Student: The target is the polyketide cyclase from Neomicrococcus, and the binder is a nanobody. Residues are numbered sequentially along each chain.
Target sequence: MADVWEVISTPELLPEWNPAVSKLERQDKSKRRLVPGDRLDFVPQPPIMGSIHSATAPPAVVTEFRLERVFEWRQPQPGGGMTVRWDFEAVAAGTQVTQTVTLTGLGAKVFAETNGKPFAANFERNARMIPGLEDQARAYRQ
Starting nanobody: QVQLVESGGGLVQAEGSLRLSCLVSGDTSGILALGWYRQAPGKQREFVARITSRGFIDYADSVRGRFTISKDNSKKTLYLQMGSLQPEDTAVYYCRLLEFRSYWGQGTQVTVSS

Co-folded model of the target and the binder:
């Protein structure tokens, strides 16, 4: 449980195991523990597609952080955003981790194809290397 | 199959310095990060410092500014330079290779006297 939690809940490690992400980093580098409201710098791979936003685009925000249970963050986008959530549960075979990727807003379909689906698929590939892991990654559009 | 061997621990007076080393051997092609953790008597093991394969470095709040993590890829060695040591830094220090399945070293004792 703790090892899988530490890997997934450390945002700066995300690019090491998910090539759809170039950066996910705490803005406040003076602290390690995350709480809801903390800001993260998110840079997807490939770089932002479709519309050109300034380098001052809104940061991602931690929306839920419960030790060894939940890590959730959201990247705002016009009219919506991308929310990434990991749920953790101890099971007989190890740790069950469920990734949920939710995309909403005007560009959600395009962003889903270029970034969201690759993001989700990379977790599923890595998840198969973890005993007892079930991957429930899904993209959702409103 | 990865092996991690820590060294460099010992007795040191408060405000003193030590450098811990961790020799990494075996296949490291799948690693995410290398790090140091510590466990004081009667306490849970806690994070100290980490360096990722891409070079991002992170420290526990209690050691930021006093400890420096580094690595030498040619010697396959991870280092922890510990300065301004205090009695509360007394613990067994462990090297860790982080992937989805973690590997731990045997530990090296660091004791800091007042």
């Amino acid at each position: 449980m703790a090892d899988v939690w530490e890997v997934i809940s450390t945002p700066e490690l995300l690019p090491e195991w998910n090539p759809a992400v170039s950066k996910l980093e705490r803005q406040d580098k003076s602290k390690r523990r995350l709480v809801p409201g903390d800001r993260l710098d998110f840079v997807p791979q490939p770089p932002i597609m479709g519309s050109i936003h300034s380098a001052t685009a809104p940061p991602a925000v931690v929306t839920e952080f419960r030790l060894e249970r939940v890590f959730e963050w959201r990247q705002p986008q016009p009219g919506g955003g991308m929310t990434v959530r990991w749920d953790f549960e101890a099971v007989a075979a190890g740790t069950q981790v469920t990734q949920t990727v939710t995309l909403t807003g005007l560009g959600a379909k395009v962003f889903a194809e270029t970034n969201g689906k690759p993001f989700a698929a990379n977790f599923e590939r890595n998840a198969r290397m973890i005993p007892g892991l079930e991957d429930q990654a899904r993209a959702y559009r409103q | 199959q990865v092996q991690l061997v820590e060294s460099g621990g010992g007795l040191v007076q408060a405000e003193g310095s030590l450098r811990l080393s961790c020799l990494v051997s075996g296949d490291t092609s799948g690693i995410l990060a290398l790090g140091w953790y510590r466990q004081a008597p009667g306490k849970q093991r806690e994070f100290v410092a980490r360096i990722t394969s891409r070079g991002f470095i992170d420290y526990a709040d209690s050691v930021r500014g006093r400890f420096t993590i580094s690595k030498d890829n040619s010697k396959k060695t991870l280092y922890l330079q510990m300065g301004s040591l205090q009695p509360e830094d007394t613990a067994v220090y462990y090297c860790r290779l982080l992937e989805f399945r973690s590997y731990w070293g045997q530990g090296t004792q660091v004791t800091v006297s007042s």
All structures and binding outcomes here are computed predictions, not measurements. The first variant carries F100W, in CDR3. What does it do?

Tutor: The modelled interface improves, and F100W is carried forward as the current lead. The starting design has no pose the model trusts, so F100's contacts can't be described. W100 settles against the target's V7, I8, W17 and I130. A likely reason is that tryptophan's larger aromatic surface covers more of this greasy patch. As the only substitution, it earns the credit.

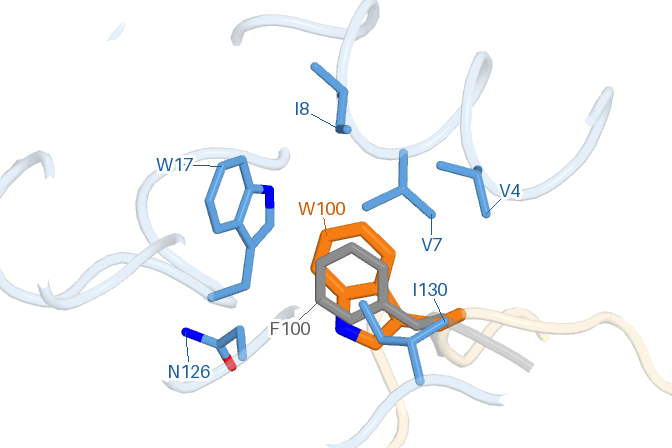
F100W, with the old side chain in gray, the new one in orange and target residues including V7, I8, W17 and I130 in blue. Here and below, any dashes link polar atoms that lie close in one sampled model; the description keeps to bonds found in a majority of the models.

Student: Next is R54D/F56M/L98I: two changes in CDR2 and one in CDR3.

Tutor: It underperforms the current lead in silico by a wide margin, so none of the three is kept. In the lead, R54 lies against the target's P15 and E16, with its backbone hydrogen-bonded to E16. F56 rests on E12 and K29, and L98 on E6 and V7. The variant yields no dependable pose. Aspartate beside the target's acidic E16 probably invites repulsion, but the three effects can't be separated.

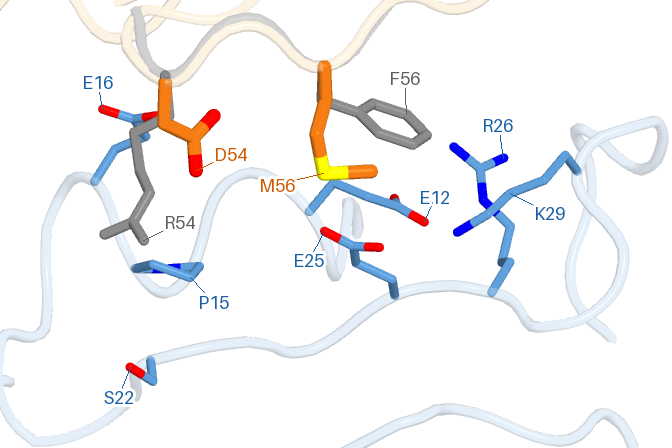
R54D and F56M laid onto the earlier design's pose, near the target's E12, P15, E16 and K29.

Student: And F56Q/L98R, again spanning CDR2 and CDR3?

Tutor: Predicted binding is greatly reduced, and the current lead stands. The contacts at stake are F56 against the target's E12 and K29, and L98 against E6 and V7; with both residues replaced, the model can't place the binder reliably. Arginine's charge may sit poorly by V7, although E6 is close enough to complicate that reading. The share due to F56Q is unknown.

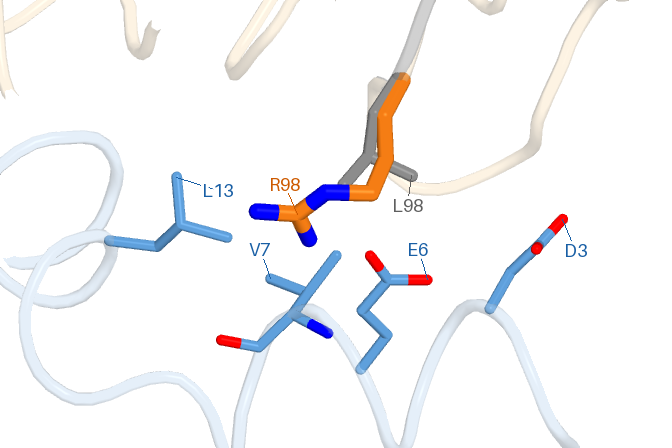
L98R laid onto the earlier design's pose, near the target's D3, E6, V7 and L13.

Student: What about L32H in CDR1 together with S53L in CDR2?

Tutor: The modelled interface deteriorates sharply, and neither substitution is carried forward. L32 sits on the target's V7 and E16, while S53 only grazes E16. No trustworthy pose remains for the variant. Histidine is more polar than leucine, which may cost contact with V7, while leucine at 53 adds bulk close to E16. Either could be responsible.

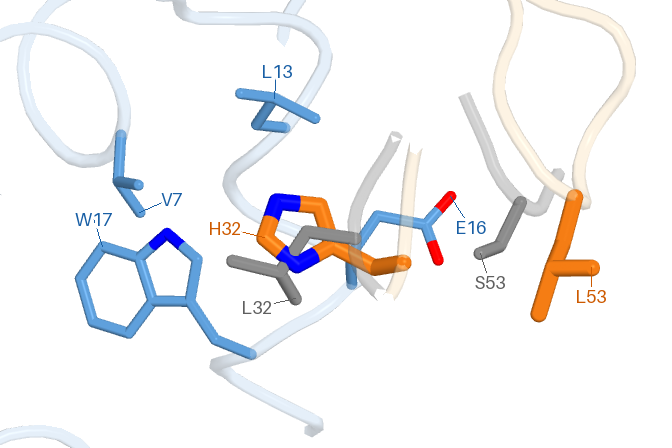
L32H and S53L laid onto the earlier design's pose, near the target's V7, L13, E16 and W17.

Student: R50K/F56M alters two CDR2 positions. How does it fare?

Tutor: Predicted affinity is much lower, so the current lead is unchanged. R50 forms a salt bridge with the target's E6, though it also lies near two residues of its own charge, R26 and R32. F56 covers part of E12 and K29. Once both are altered, the model commits to no pose. Lysine keeps the positive charge, so charge alone doesn't explain the result, and F56M may contribute.

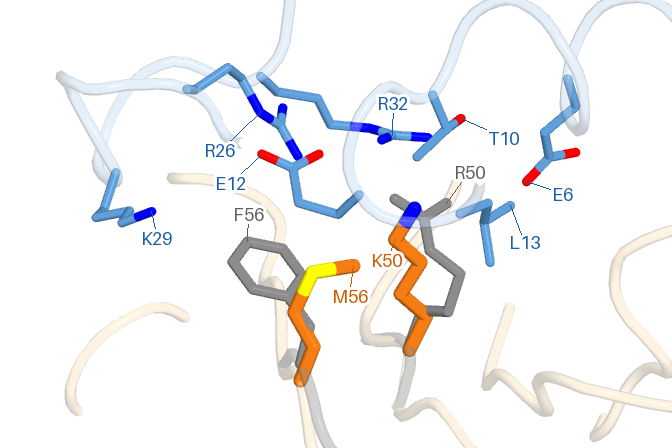
R50K and F56M laid onto the earlier design's pose, near the target's E6, E12, K29 and R32.

Student: Then F56R/R96D/R101N, one substitution in CDR2 and two in CDR3.

Tutor: It is predicted to diminish binding severely, and all three are dropped. R96 bridges the target's acidic D3 and E6, F56 touches E12 and K29, and R101 has only marginal contact with D3. The variant has no credible pose. R96D swaps a positive charge for a negative one facing two acids, a plausible source of repulsion, but the other two changes blur the verdict.

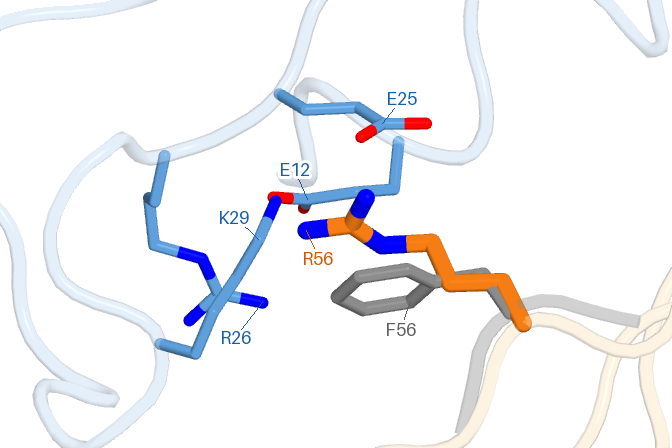
F56R laid onto the earlier design's pose, near the target's E12, E25, R26 and K29.

Student: R54K stands alone, in CDR2. Does it matter?

Tutor: Predicted binding is essentially unchanged, so the current lead keeps R54. K54 still lies along the target's P15 and E16, and its backbone still hydrogen-bonds to E16. Nearby, the binder's T52 gains a hydrogen bond and packing with E16, while R64 lets go of S30. The simplest inference is that either long, positively charged side chain suits this acidic spot.

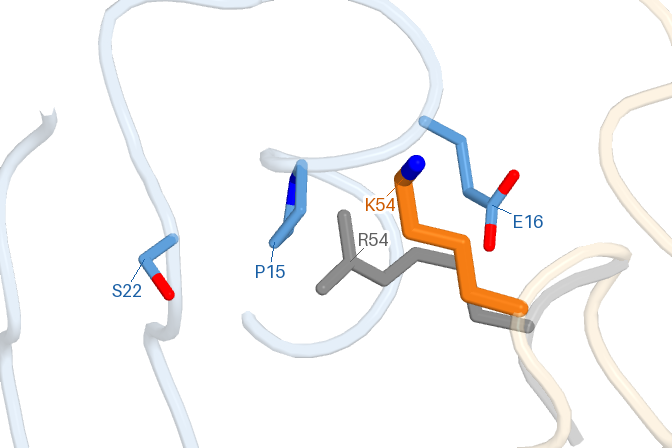
R54K beside the target's P15, E16 and S22.

Student: And R54Y/W100H, in CDR2 and CDR3?

Tutor: This variant falls far behind the current lead in silico and is set aside. R54 has its place beside the target's P15 and E16, and W100 fills the patch made by V7, I8, W17 and I130. With tyrosine and histidine there instead, no pose is convincing. Histidine is smaller and more polar than tryptophan, so it probably covers that patch less well; R54Y also removes a positive charge near E16.

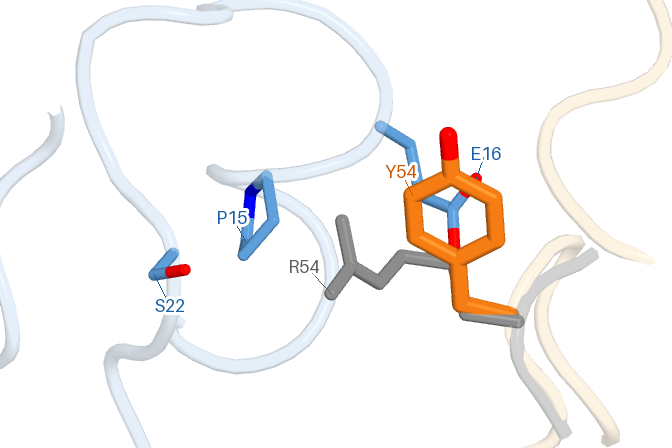
R54Y laid onto the earlier design's pose, near the target's P15, E16 and S22.

Student: R54M/R96Y/W100R changes one CDR2 residue and two in CDR3.

Tutor: Predicted affinity drops steeply, and the current lead remains. Three features are disturbed together: R54 next to the target's P15 and E16, the R96 salt bridge with D3 and E6, and W100 on V7, I8, W17 and I130. The model offers no reliable arrangement afterwards. Two positive charges vanish near acids and one appears at a greasy patch, probably a poor match on both counts, though no single change can be blamed.

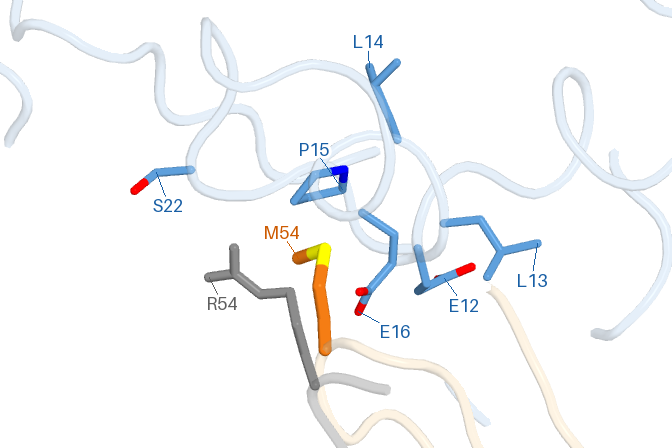
R54M laid onto the earlier design's pose, near the target's E12, L13, P15 and E16.

Student: Now A33M in CDR1 with S53G in CDR2.

Tutor: The modelled interface improves, and both substitutions join the current lead. A33 has only slight contact with the target's L13, whereas M33 rests firmly on it. S53 merely brushes E16; G53 makes a backbone hydrogen bond to it. T52 also hydrogen-bonds to E16, and L98 reaches D3. There are losses: Y37's hydrogen bond to E6, D58's salt bridge with R26 and R64's contact with S30. Methionine's longer nonpolar side chain plausibly suits L13, but the two contributions aren't isolated.

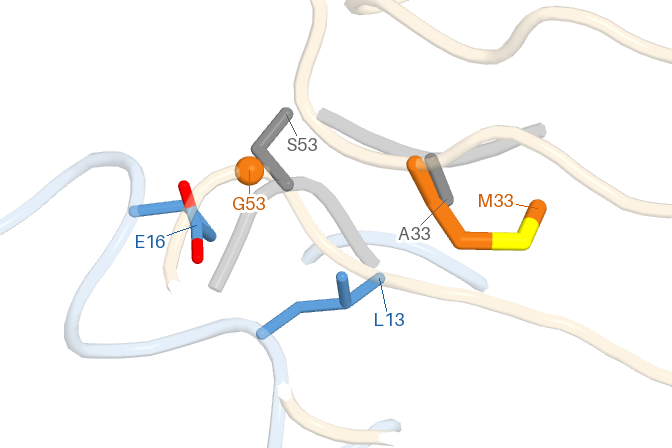
S53G and A33M beside the target's L13 and E16.

Student: With those in place, what does R54K/F56N do in CDR2?

Tutor: It outperforms the current lead in silico, so K54 and N56 are carried forward. K54 keeps R54's contacts with the target's P15 and E16, and its side chain adds a hydrogen bond to P15's backbone. F56 lies against E12 and E25; N56 retains E12 and hydrogen-bonds to E25. R50 also gains a salt bridge with E12 and moves out of R32's vicinity. Since R54K alone is neutral in the earlier lead, N56 may supply much of the gain, its polar side chain suiting E25, but that remains an inference.

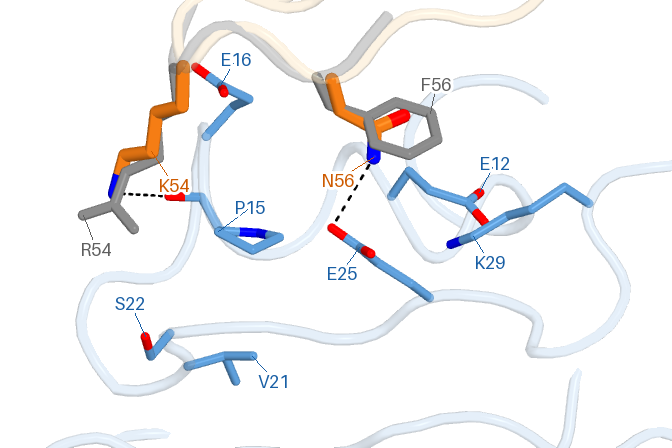
R54K and F56N beside the target's E12, P15, E16 and E25.

Student: S102D is a single CDR3 substitution. What happens?

Tutor: Predicted binding is drastically reduced, and S102 stays. S102 hydrogen-bonds to the target's D3 through both its backbone and its side chain. With D102, no pose earns confidence. The likely reason is charge: an acid now faces another acid. Nothing else changes here, so the loss belongs to this substitution.

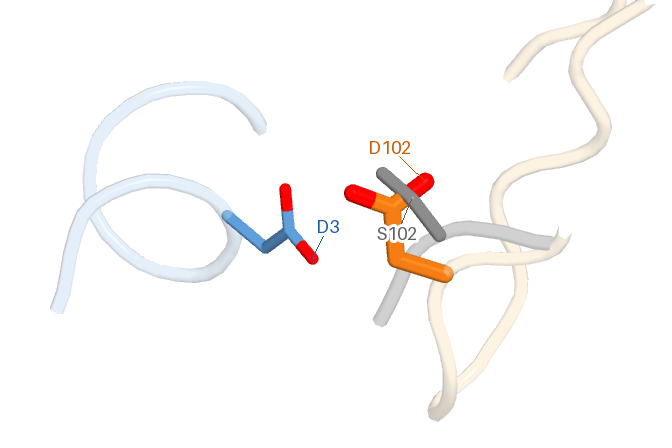
S102D laid onto the earlier design's pose, near the target's D3.

Student: L32Y/D58E/W100S touches all three CDRs.

Tutor: The modelled interface deteriorates heavily, and none of these is kept. L32 rests on the target's V7 and E16, D58 forms a salt bridge with R32, and W100 covers V4, V7, I8, W17 and I130. The variant has no pose worth trusting. Serine is far too small to replace tryptophan's coverage, which may weigh heavily. D58E preserves the charge, and its own effect is hidden, as is that of L32Y.

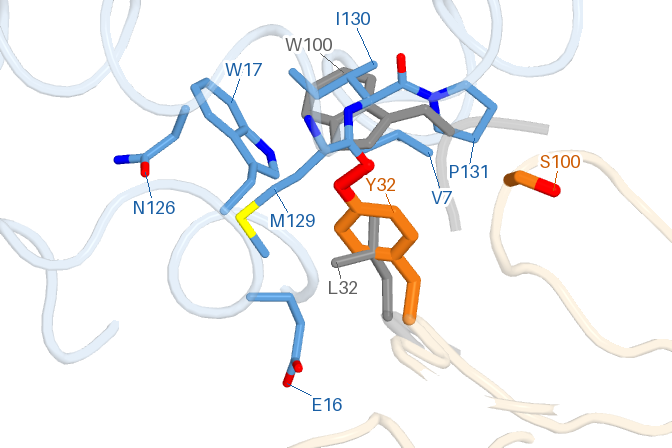
L32Y and W100S near the target's V7, E16, W17 and I130.

Student: How about T52S in CDR2 with R101L in CDR3?

Tutor: It is predicted to diminish binding strongly, leaving the current lead as it was. T52 hydrogen-bonds to the target's E16 and touches L13 as well; R101 makes only faint contact with D3. The model can't settle on a pose for the pair. Serine keeps the hydroxyl but lacks threonine's methyl group, so some nonpolar contact may be lost. The contacts don't fully explain so large a drop.

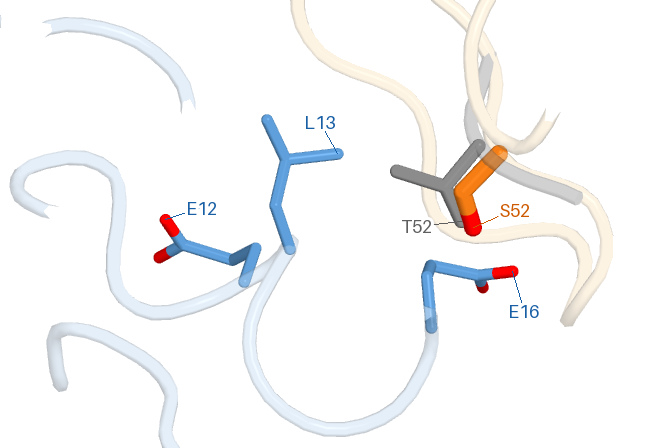
T52S laid onto the earlier design's pose, near the target's E12, L13 and E16.

Student: And L32V/S102R, in CDR1 and CDR3?

Tutor: Predicted affinity is far lower, and neither substitution is kept. L32 contacts the target's V7 and E16, and S102 holds D3 by backbone and side-chain hydrogen bonds. No secure pose survives the double change. Arginine's charge is opposite to D3's, so repulsion from D3 isn't the answer; its bulk in place of a small serine may be. Valine's shorter side chain may also play a part.

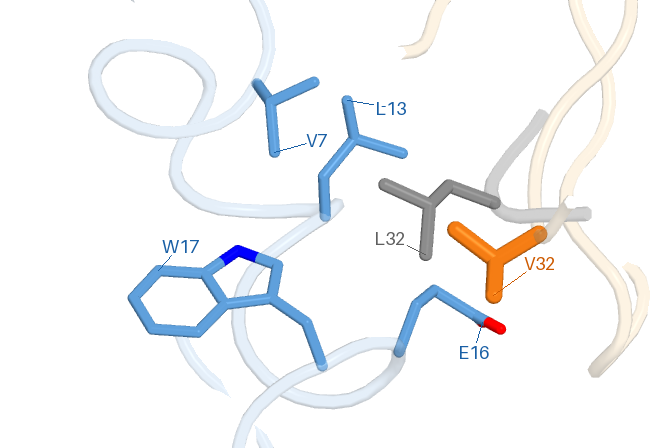
L32V laid onto the earlier design's pose, near the target's V7, L13, E16 and W17.

Student: Next, I31V/L32I in CDR1 with E99K in CDR3.

Tutor: Predicted binding is improved, and all three substitutions enter the current lead. I32 keeps L32's contacts with the target's V7 and E16 and adds L13, which M33 now touches too. Residue 31 still just meets E16, and residue 99 still just meets V7. In exchange, R50 loses its salt bridge with E12 and T52 its contact with L13. Isoleucine's branched, nonpolar shape may suit this spot, but the three effects aren't separated.

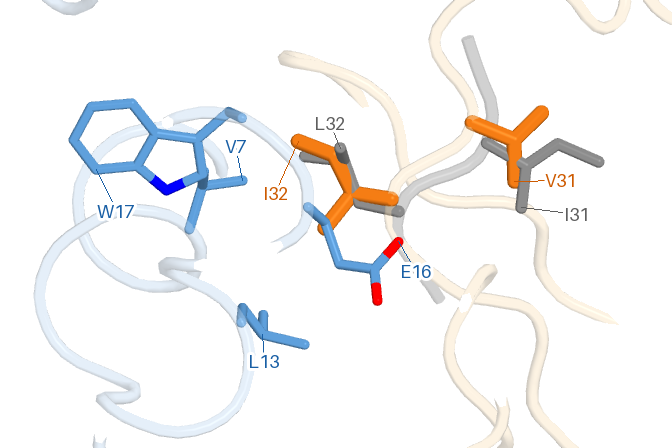
L32I and I31V beside the target's V7, L13, E16 and W17.

Student: What about N56F/W100F, in CDR2 and CDR3?

Tutor: This variant greatly underperforms the current lead in silico, so N56 and W100 remain. A pose is still described, but a poorer one. W100 spans the target's V4, V7, I8, W17, N126, I130 and L133; F100 meets only P131. F56 touches E12 but gives up N56's hydrogen bond to E25. Elsewhere, K54 loses its bond to P15's backbone, L98 leaves E6, and R50 again sits near R32. Phenylalanine's smaller aromatic surface is a plausible cause, with N56F as a possible partner.

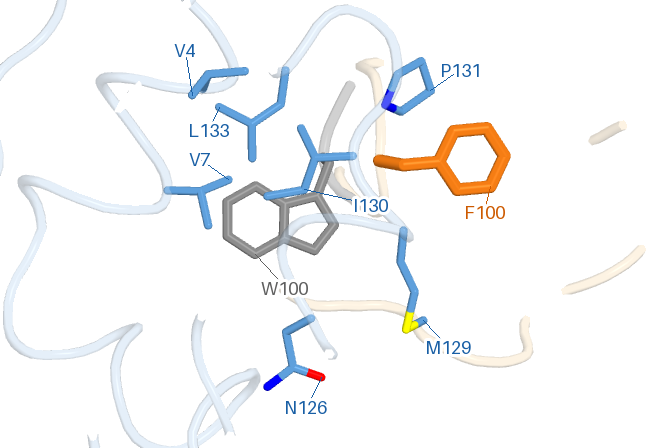
W100F near the target's V4, V7, I130, P131 and L133.

Student: Which design finishes as the overall best?

Tutor: The one carrying F100W, A33M, S53G, R54K, F56N, I31V, L32I and E99K. It is predicted to be far better than the start, with moderate confidence in its interface.
Final nanobody: QVQLVESGGGLVQAEGSLRLSCLVSGDTSGVIMLGWYRQAPGKQREFVARITGKGNIDYADSVRGRFTISKDNSKKTLYLQMGSLQPEDTAVYYCRLLKWRSYWGQGTQVTVSS

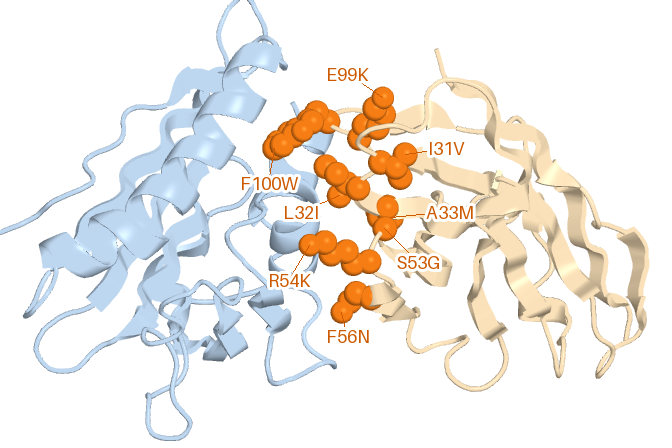
The whole final complex, with the target in pale blue, the binder in pale orange and the side chains that differ from the start as orange spheres.

Student: So what does this target want from a binder?

Tutor: The predictions favor a large aromatic anchor at 100, set in the target's greasy patch around V7, I8, W17 and I130. Tryptophan beats phenylalanine there when tested alone, and histidine, arginine and serine appear only in variants that fare far worse. Nonpolar side chains seem to suit 32, 33 and 98, near V7 and L13. At 32, leucine and isoleucine both serve, while histidine, tyrosine and valine appear only in losing combinations.

Around that core, the target is rich in acids. A positive charge at 54 suits E16, and lysine and arginine are interchangeable when tested alone. Arginine at 96 pairs with D3 and E6, and D58 pairs with the target's R32. T52 and G53 bond to E16, and N56 to E25, although the benefit of G53 and N56 is never isolated. At 102, beside D3, the predictions favor keeping the small, uncharged serine: aspartate fares far worse there by itself, and arginine does so alongside L32V.

What the predictions advise against is shrinking the anchor at 100, or placing acids on the binder where it faces the target's own. Many losses come from combined substitutions, so the blame at 50, 52, 56 and 98 in particular remains uncertain.